Substitutions in a nanobody directed at the restriction alleviation protein Lar

The target, a Lar-family restriction alleviation protein from Enterobacterales: MNSLTYLEWMKHLPKDDGSYSSCECPACGKKGLSYQYFGFDNGDIGWKVIWCETCKSGVKISRTKILEGASRLIDFQEQERFFETKPELKLIV

The starting nanobody: QVQLQESGGGLVQAGGSLRLSCAVSGISVSILDNYWYRQAPGKQRELVAIIMEGGDIYYADSAKGRFTISRDNTKNTVYLQMDNLKPEDTAVYYCNARYLIKSYWGQGTQVTVSS

Structure prediction before any mutation:
């Protein structure tokens, strides 16, 4: 279902993470995108995934500043568990 | 079928160097996030180094300044150059690769640093 390119996702996404929940999915048109930050340590650089809760299409952003106060997964086992509980995600990068 | 095969471990005296290799088959290393982990006896597995598919590199504090992660897309291989080795670097070293939601592990290679 995720036939979009990375650039098509980037053109559609709002600049502010706070707007994702009101954002329309570029693949299916339904409102509501979720996101998850992943860190390397307690620093402010990491990576994230963004996905549609309806159709599970999404995108990985390999380098991002992690917003202050945002939840992040650093531990290897937590990161693996996140993806294991979401096998339906159709990510592109 | 994606497979990761580590090599290059062994016994080395303190102050010495080793170069670990992770040969990857079934997928191009250029689209992977590649990780090195290590696990010493009685300890939890810990991150050593990362090279992201886009080229960004991260080192754990214990590795910074002494270890270098790299990859060779022509040989489809990820490397960990380990210099100035110390007895506390003794561990099984694991290669891991992530492509989006999937993760792949090698079998591990033993590194033993004697004083």
């Amino acid at each position: 279902m995720n036939s979009l390119t990375y650039l098509e996702w980037m053109k559609h996404l709002p600049k502010d993470d706070g707007s994702y929940s009101s954002c329309e999915c570029p693949a299916c048109g339904k409102k509501g995108l979720s996101y998850q930050y992943f860190g390397f340590d307690n620093g402010d650089i990491g990576w994230k995934v963004i996905w549609c809760e309806t159709c599970k299409s999404g995108v990985k952003i390999s380098r991002t500043k992690i917003l202050e106060g945002a939840s992040r997964l650093i531990d290897f086992q937590e990161q693996e568990r996140f993806f294991e509980t979401k096998p339906e995600l159709k990510l592109i990068v | 079928q994606v497979q990761l095969q580590e090599s290059g471990g062994g016994l080395v005296q303190a102050g010495g160097s080793l170069r670990l290799s992770c040969a990857v088959s079934g997928i191009s290393v250029s689209i992977l996030d590649n990780y090195w982990y290590r696990q010493a006896p009685g300890k939890q597995r810990e991150l050593v180094a990362i090279i992201m598919e886009g080229g960004d590199i991260y080192y754990a504090d214990s590795a910074k300044g002494r270890f270098t992660i790299s990859r060779d897309n022509t040989k489809n291989t990820v490397y960990l150059q380990m210099d100035n080795l110390k007895p506390e670097d003794t561990a099984v070293y694991y290669c891991n690769a992530r492509y989006l939601i999937k993760s792949y592990w090698g079998q591990g290679t033993q590194v033993t640093v004697s004083s």

The target site includes Trp47, Lys60 and Leu91 on strands, Phe40, Ser62, Arg63 and Val93 in loops, and a helical stretch bearing Phe76, Glu80 and Phe83. Numbering runs sequentially along each chain and follows no antibody scheme. All structures and outcomes here are computed, and none is measured. Each design is made from and compared with the parent, the best sequence so far.

1. Would you expect Tyr58→Ala to loosen this binder's hold on the target? Prediction: Yes, it loosens greatly. In CDR2, Tyr58 rests against the target's Phe40, and the alanine design has no reliable binding pose. A methyl group probably cannot cover the surface that the ring does. The starting sequence remains the parent.

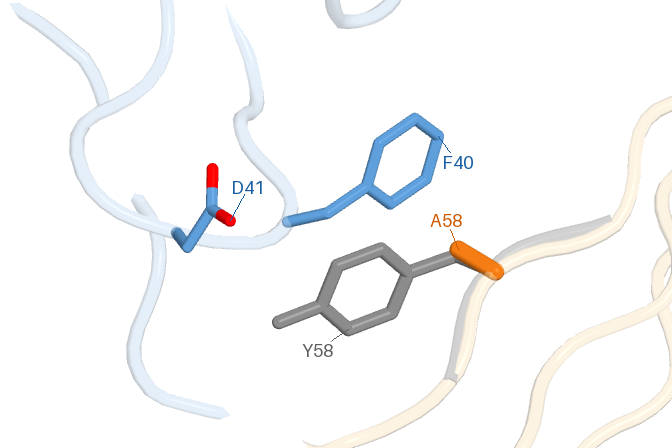
Tyr58→Ala is overlaid on the parent's pose near Phe40 and Asp41, with the old side chain gray, the new one orange and target residues blue. Here and below, any dashes link polar atoms that lie close in one sampled model; the discussion ignores those that don't recur across predictions.

2. Does Glu53→Ser + Ser103→Asn cost us anything in binding? Prediction: Yes, a great deal is lost. Glu53 in CDR2 forms a salt bridge with the target's Lys60 and a hydrogen bond with its Ser62, while Ser103 in CDR3 hydrogen-bonds to target Glu80. The variant's placement is uncertain, and either substitution could be responsible. Neither is kept.

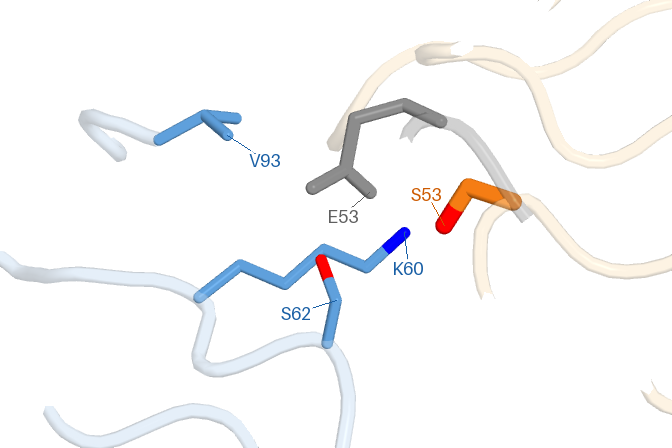
Glu53→Ser is shown with target Lys60, Ser62 and Val93.

3. Could you tell me whether Glu53→Leu improves affinity? Prediction: No, affinity drops, so Glu53 stays. No dependable pose emerges, but leucine can form neither the salt bridge to target Lys60 nor the hydrogen bond to Ser62, which suggests this spot needs more than bulk.

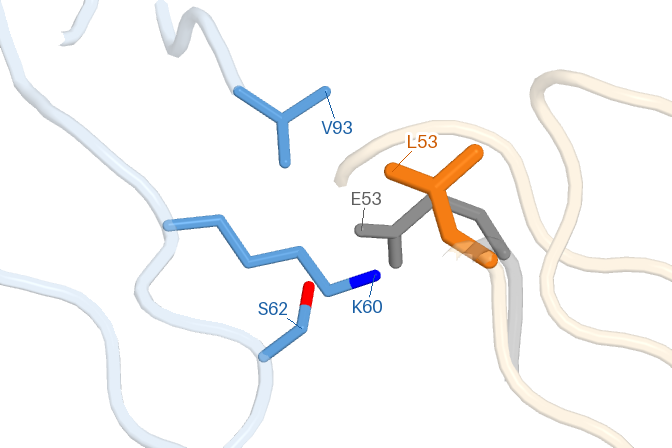
Glu53→Leu is overlaid on the parent's pose beside target Lys60 and Ser62.

4. If we introduce Tyr35→Leu, should the binder improve? Prediction: No, expect a decline. This CDR1 tyrosine only grazes the target's Trp47 and Gln79, and the leucine design cannot be placed with confidence. Such light contact does not explain the loss. The parent stands.

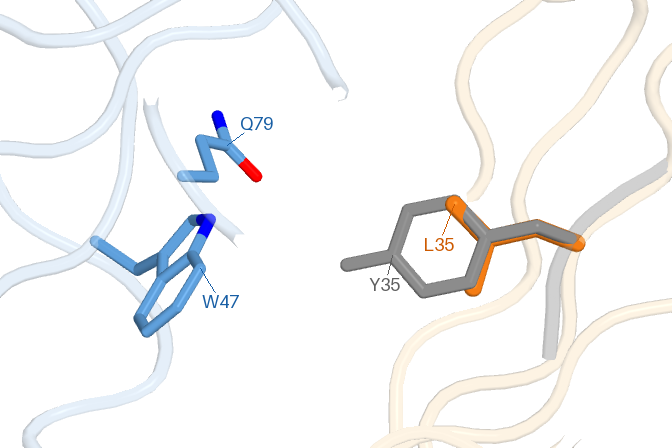
Tyr35→Leu is overlaid on the parent's pose near target Trp47 and Gln79.

5. Would you expect Met52→Lys to weaken the hold? Prediction: Yes, sharply, and it is discarded. Met52 in CDR2 nestles against the target's Phe40, Trp47 and Ser62. The lysine design finds no convincing pose, perhaps because its compact charged tip suits this aromatic patch poorly.

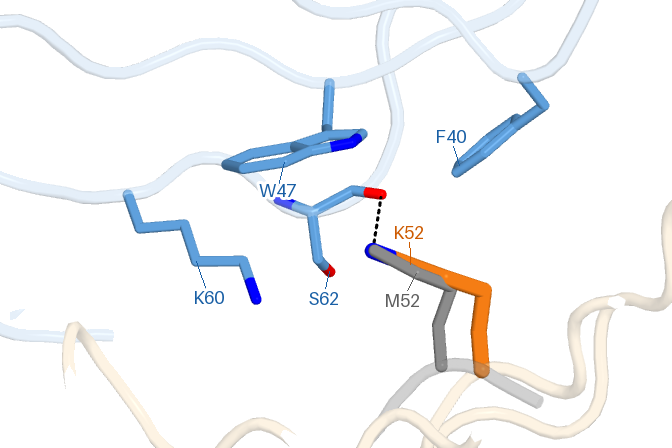
Met52→Lys is shown among target Phe40, Trp47, Lys60 and Ser62.

6. Does Tyr58→Asn cost any binding? Prediction: Yes, binding is lost, though less than with alanine. The pose is again unresolved. A small polar amide seems a poor substitute for a ring against target Phe40, and tyrosine stays.

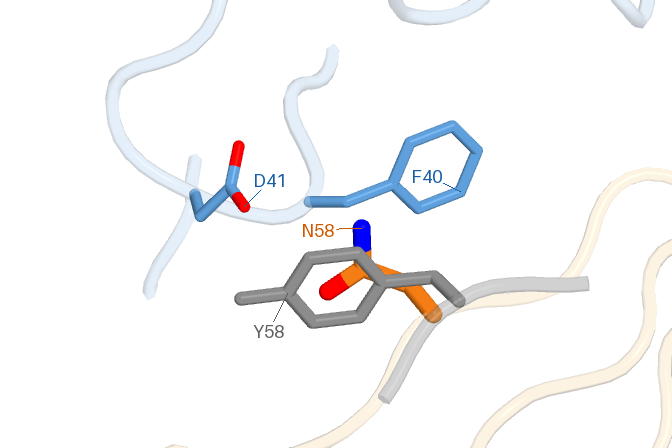
Tyr58→Asn is shown beside target Phe40 and Asp41.

7. May I ask whether Ser103→His raises affinity? Prediction: No, affinity falls. Serine's small hydroxyl bonds to target Glu80, and the bulkier histidine may be unable to match that geometry, although there is no trustworthy pose to check. The parent is unchanged.

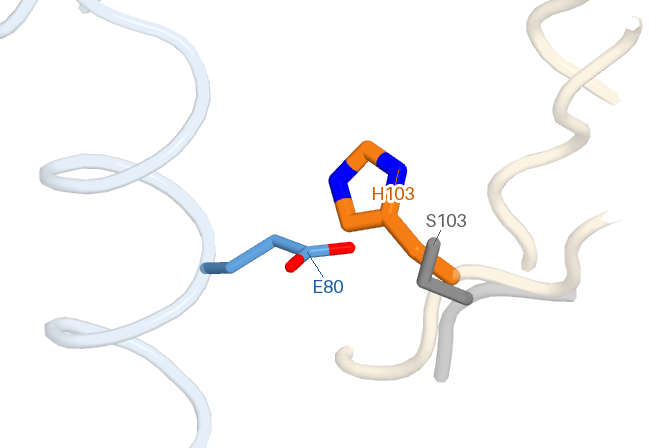
Ser103→His is overlaid on the parent's pose next to target Glu80.

8. With Asp56→Asn + Arg98→Ile, should we expect a better binder? Prediction: No, expect a steep decline. Asp56 in CDR2 pairs with the target's Arg63, and Arg98 in CDR3 lies against its Trp47 and Phe83. The variant, which has no settled pose, gives up both a charge pair and a long side chain, so their effects cannot be separated. Both are dropped.

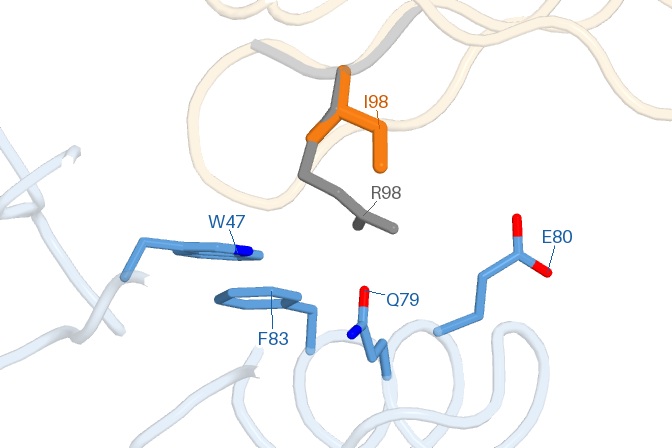
Arg98→Ile is overlaid on the parent's pose among target Trp47, Gln79, Glu80 and Phe83.

9. Would Tyr58→Met + Ile101→Tyr loosen the binder's grip? Prediction: Yes, considerably, and neither is kept. Ile101 in CDR3 fits against the target's hydrophobic Phe83, Pro87 and Leu91. Tyrosine might crowd that patch, or methionine might serve target Phe40 less well than a ring. The modelled complex is too uncertain to say.

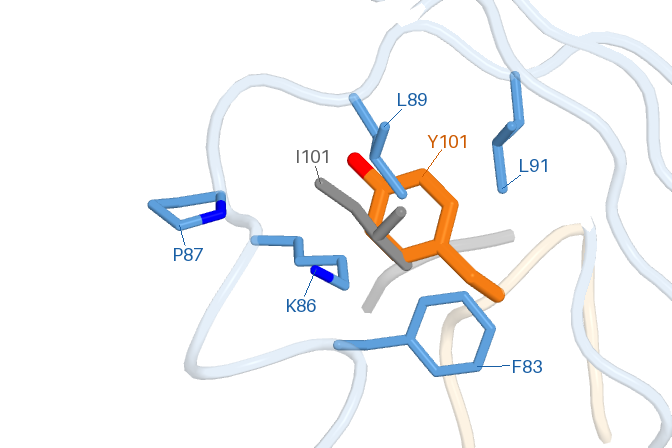
Ile101→Tyr is shown with target Phe83, Pro87, Leu89 and Leu91.

10. Do we give up any binding with Glu53→Ser + Asp56→Gln? Prediction: Yes, binding weakens, and no clear pose remains. Both CDR2 acids become neutral, which plausibly leaves the target's Lys60 and Arg63 without their partners. The acids stay.

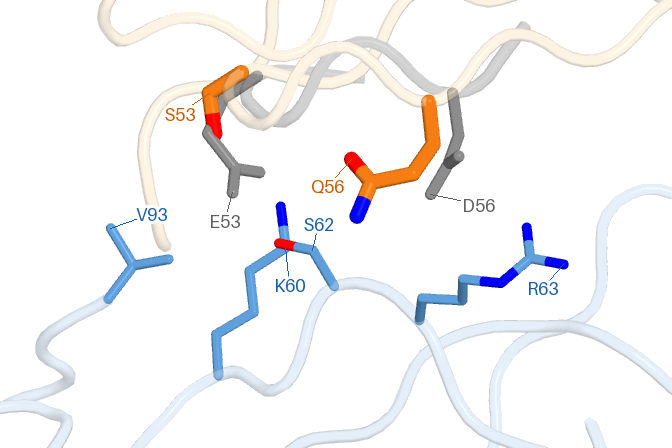
Glu53→Ser + Asp56→Gln is shown facing target Lys60, Ser62 and Arg63.

11. Could you say whether Arg98→Lys + Leu100→Ile improves affinity? Prediction: No, it drops a long way. Leu100 in CDR3 lies against the target's Lys60, Leu91 and Val93, while Arg98 meets Trp47 and Phe83. Charge and hydrophobicity are preserved, yet the pose becomes doubtful, so shape probably matters at one or both positions. The parent stands.

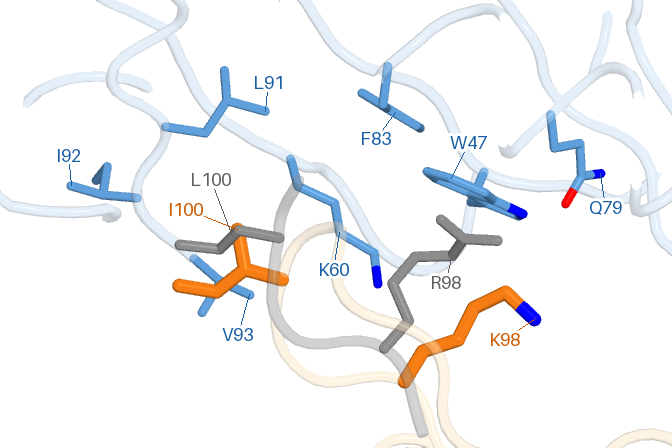
Arg98→Lys + Leu100→Ile is shown with target Trp47, Lys60, Phe83, Leu91 and Val93.

12. If we introduce Asp33→Gly + Tyr58→Ser, should the binder improve? Prediction: No, expect a large decline. Asp33 in CDR1 supplies a second salt bridge to target Lys60. Removing it along with the ring against Phe40 leaves no credible pose, and either loss could contribute. Neither substitution goes forward.

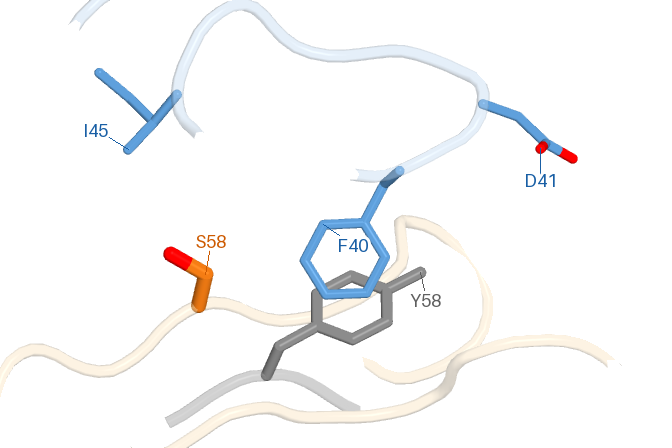
Tyr58→Ser is shown near target Phe40, Asp41 and Ile45.

13. Would you expect Met52→Arg + Gly54→Thr to loosen the hold? Prediction: No, it tightens greatly. Arg52 keeps methionine's packing on target Phe40 and Trp47 and hydrogen-bonds to the Ser62 backbone, despite sitting near the like-charged Lys60. Also in CDR2, Gly54 has no lasting contact, whereas Thr54 rests on target Ser62 and Arg63 and bonds to Arg63 through the backbone. The binder's Tyr35 now reaches Phe40 too. Arginine's flat guanidinium group may suit the aromatic rings better than lysine's tip does, but neither substitution is tested alone. This design becomes the parent.

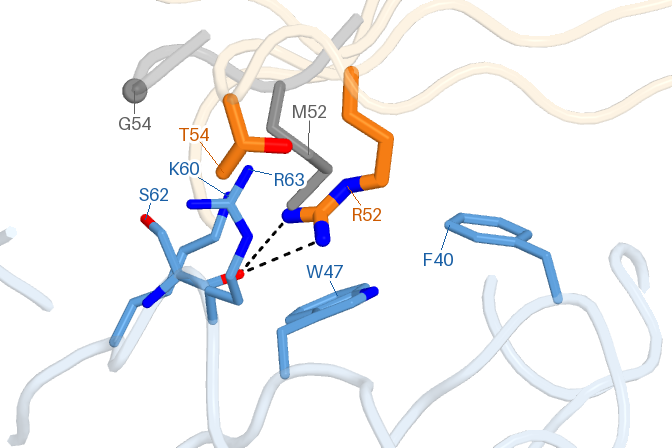
Met52→Arg + Gly54→Thr is shown with target Phe40, Trp47, Lys60, Ser62 and Arg63.

14. Does Asn34→Val + Tyr58→His cost us anything in binding? Prediction: No, it gains binding. Position 34 in CDR1 makes no persistent target contact before or after. Tyr58 touches target Phe40 and Asp41 in this parent, and His58 retains only Phe40. The binder also loses Tyr35's contact with Phe40 and Thr54's backbone bond to Arg63, so the contacts do not account for the gain. Unlike the earlier replacements at 58, histidine keeps an aromatic ring, which may be why it is tolerated. Both substitutions carry forward.

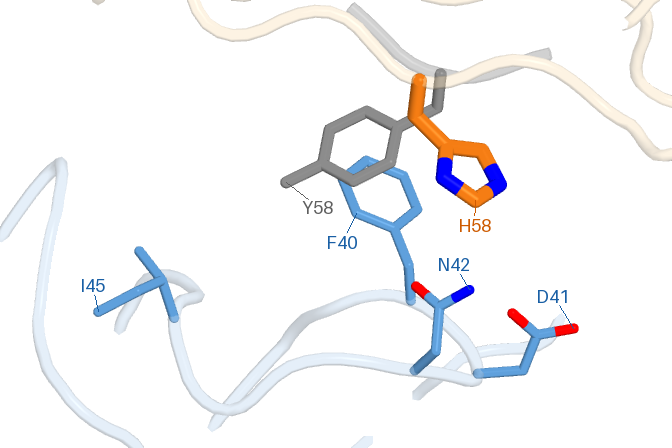
Tyr58→His is shown with target Phe40, Asp41, Asn42 and Ile45.

15. Can you tell me whether Glu53→Lys + Arg98→Lys improves affinity? Prediction: No, affinity falls steeply, and the pose is unreliable. Lys53 would put a positive charge where glutamate pairs with target Lys60, probably causing repulsion. Arg98, which in this parent forms a salt bridge with target Glu80 and leans on Phe83, changes too and may share the blame. Neither is kept.

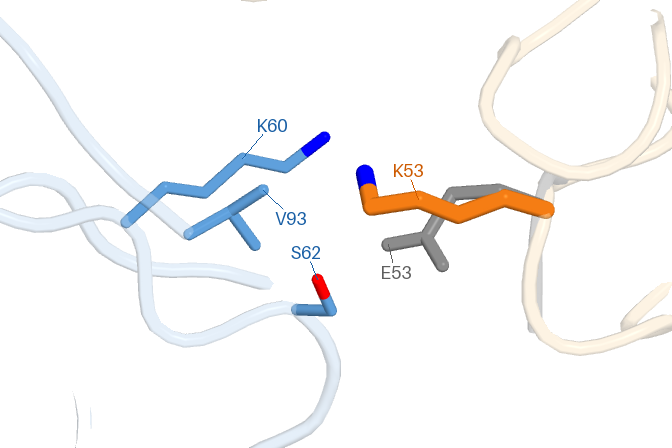
Glu53→Lys is overlaid on the parent's pose beside target Lys60 and Ser62.

16. If we introduce Asn96→Lys, should we expect improvement? Prediction: Yes, improvement is expected. Asn96 in CDR3 only brushes target Glu80, while the longer, positive lysine forms a salt bridge with it. That pairing apparently outweighs the loss of Ser103's hydrogen bond to Glu80 and of framework Trp105's packing on target Phe76. The substitution is kept.

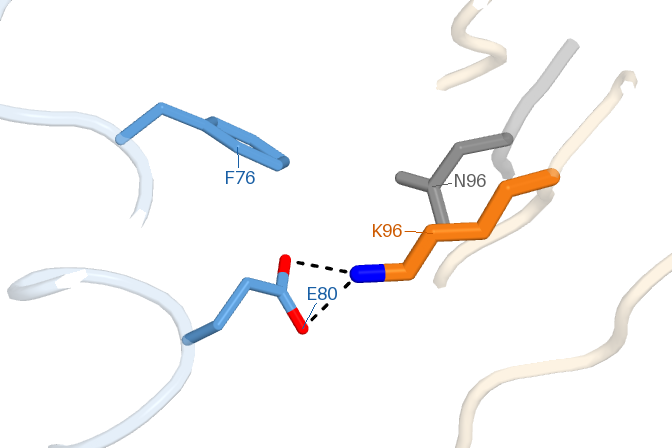
Asn96→Lys is shown with target Phe76 and Glu80.

Design 16 is the best overall, with a confidently modelled interface and a far better prediction than the start. It carries Asn34→Val + Met52→Arg + Gly54→Thr + Tyr58→His + Asn96→Lys.

Its sequence: QVQLQESGGGLVQAGGSLRLSCAVSGISVSILDVYWYRQAPGKQRELVAIIRETGDIHYADSAKGRFTISRDNTKNTVYLQMDNLKPEDTAVYYCKARYLIKSYWGQGTQVTVSS

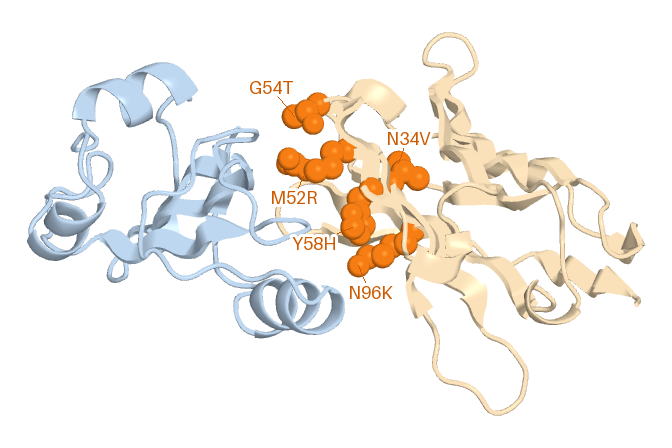
The final complex shows the target in pale blue, the binder in pale orange and the side chains that differ from the start as orange spheres.

For this target, the predictions favor matched charges around well-covered hydrophobic patches. The binder's acidic Asp33 and Glu53 meet target Lys60, Asp56 meets Arg63, and basic Lys96 and Arg98 meet Glu80. In CDR2, the favored arrangement has an aromatic ring at 58 beside Ile50 on target Phe40, with Arg52 against Phe40 and Trp47 and Thr54 along Ser62 and Arg63. In CDR3, aliphatic Leu100 covers target Leu91, Ile92 and Val93, and Ile101 covers Phe83 and Leu89. The binder's Tyr35 and framework Tyr37 lie on target Phe76.

The predictions disfavor removing the acid at 53, a non-aromatic side chain at 58, leucine at 35, lysine at 52 and histidine at 103. Substitutions at 33, 56, 98, 100 and 101 lose only in pairs, so the case for keeping each of those residues is less certain.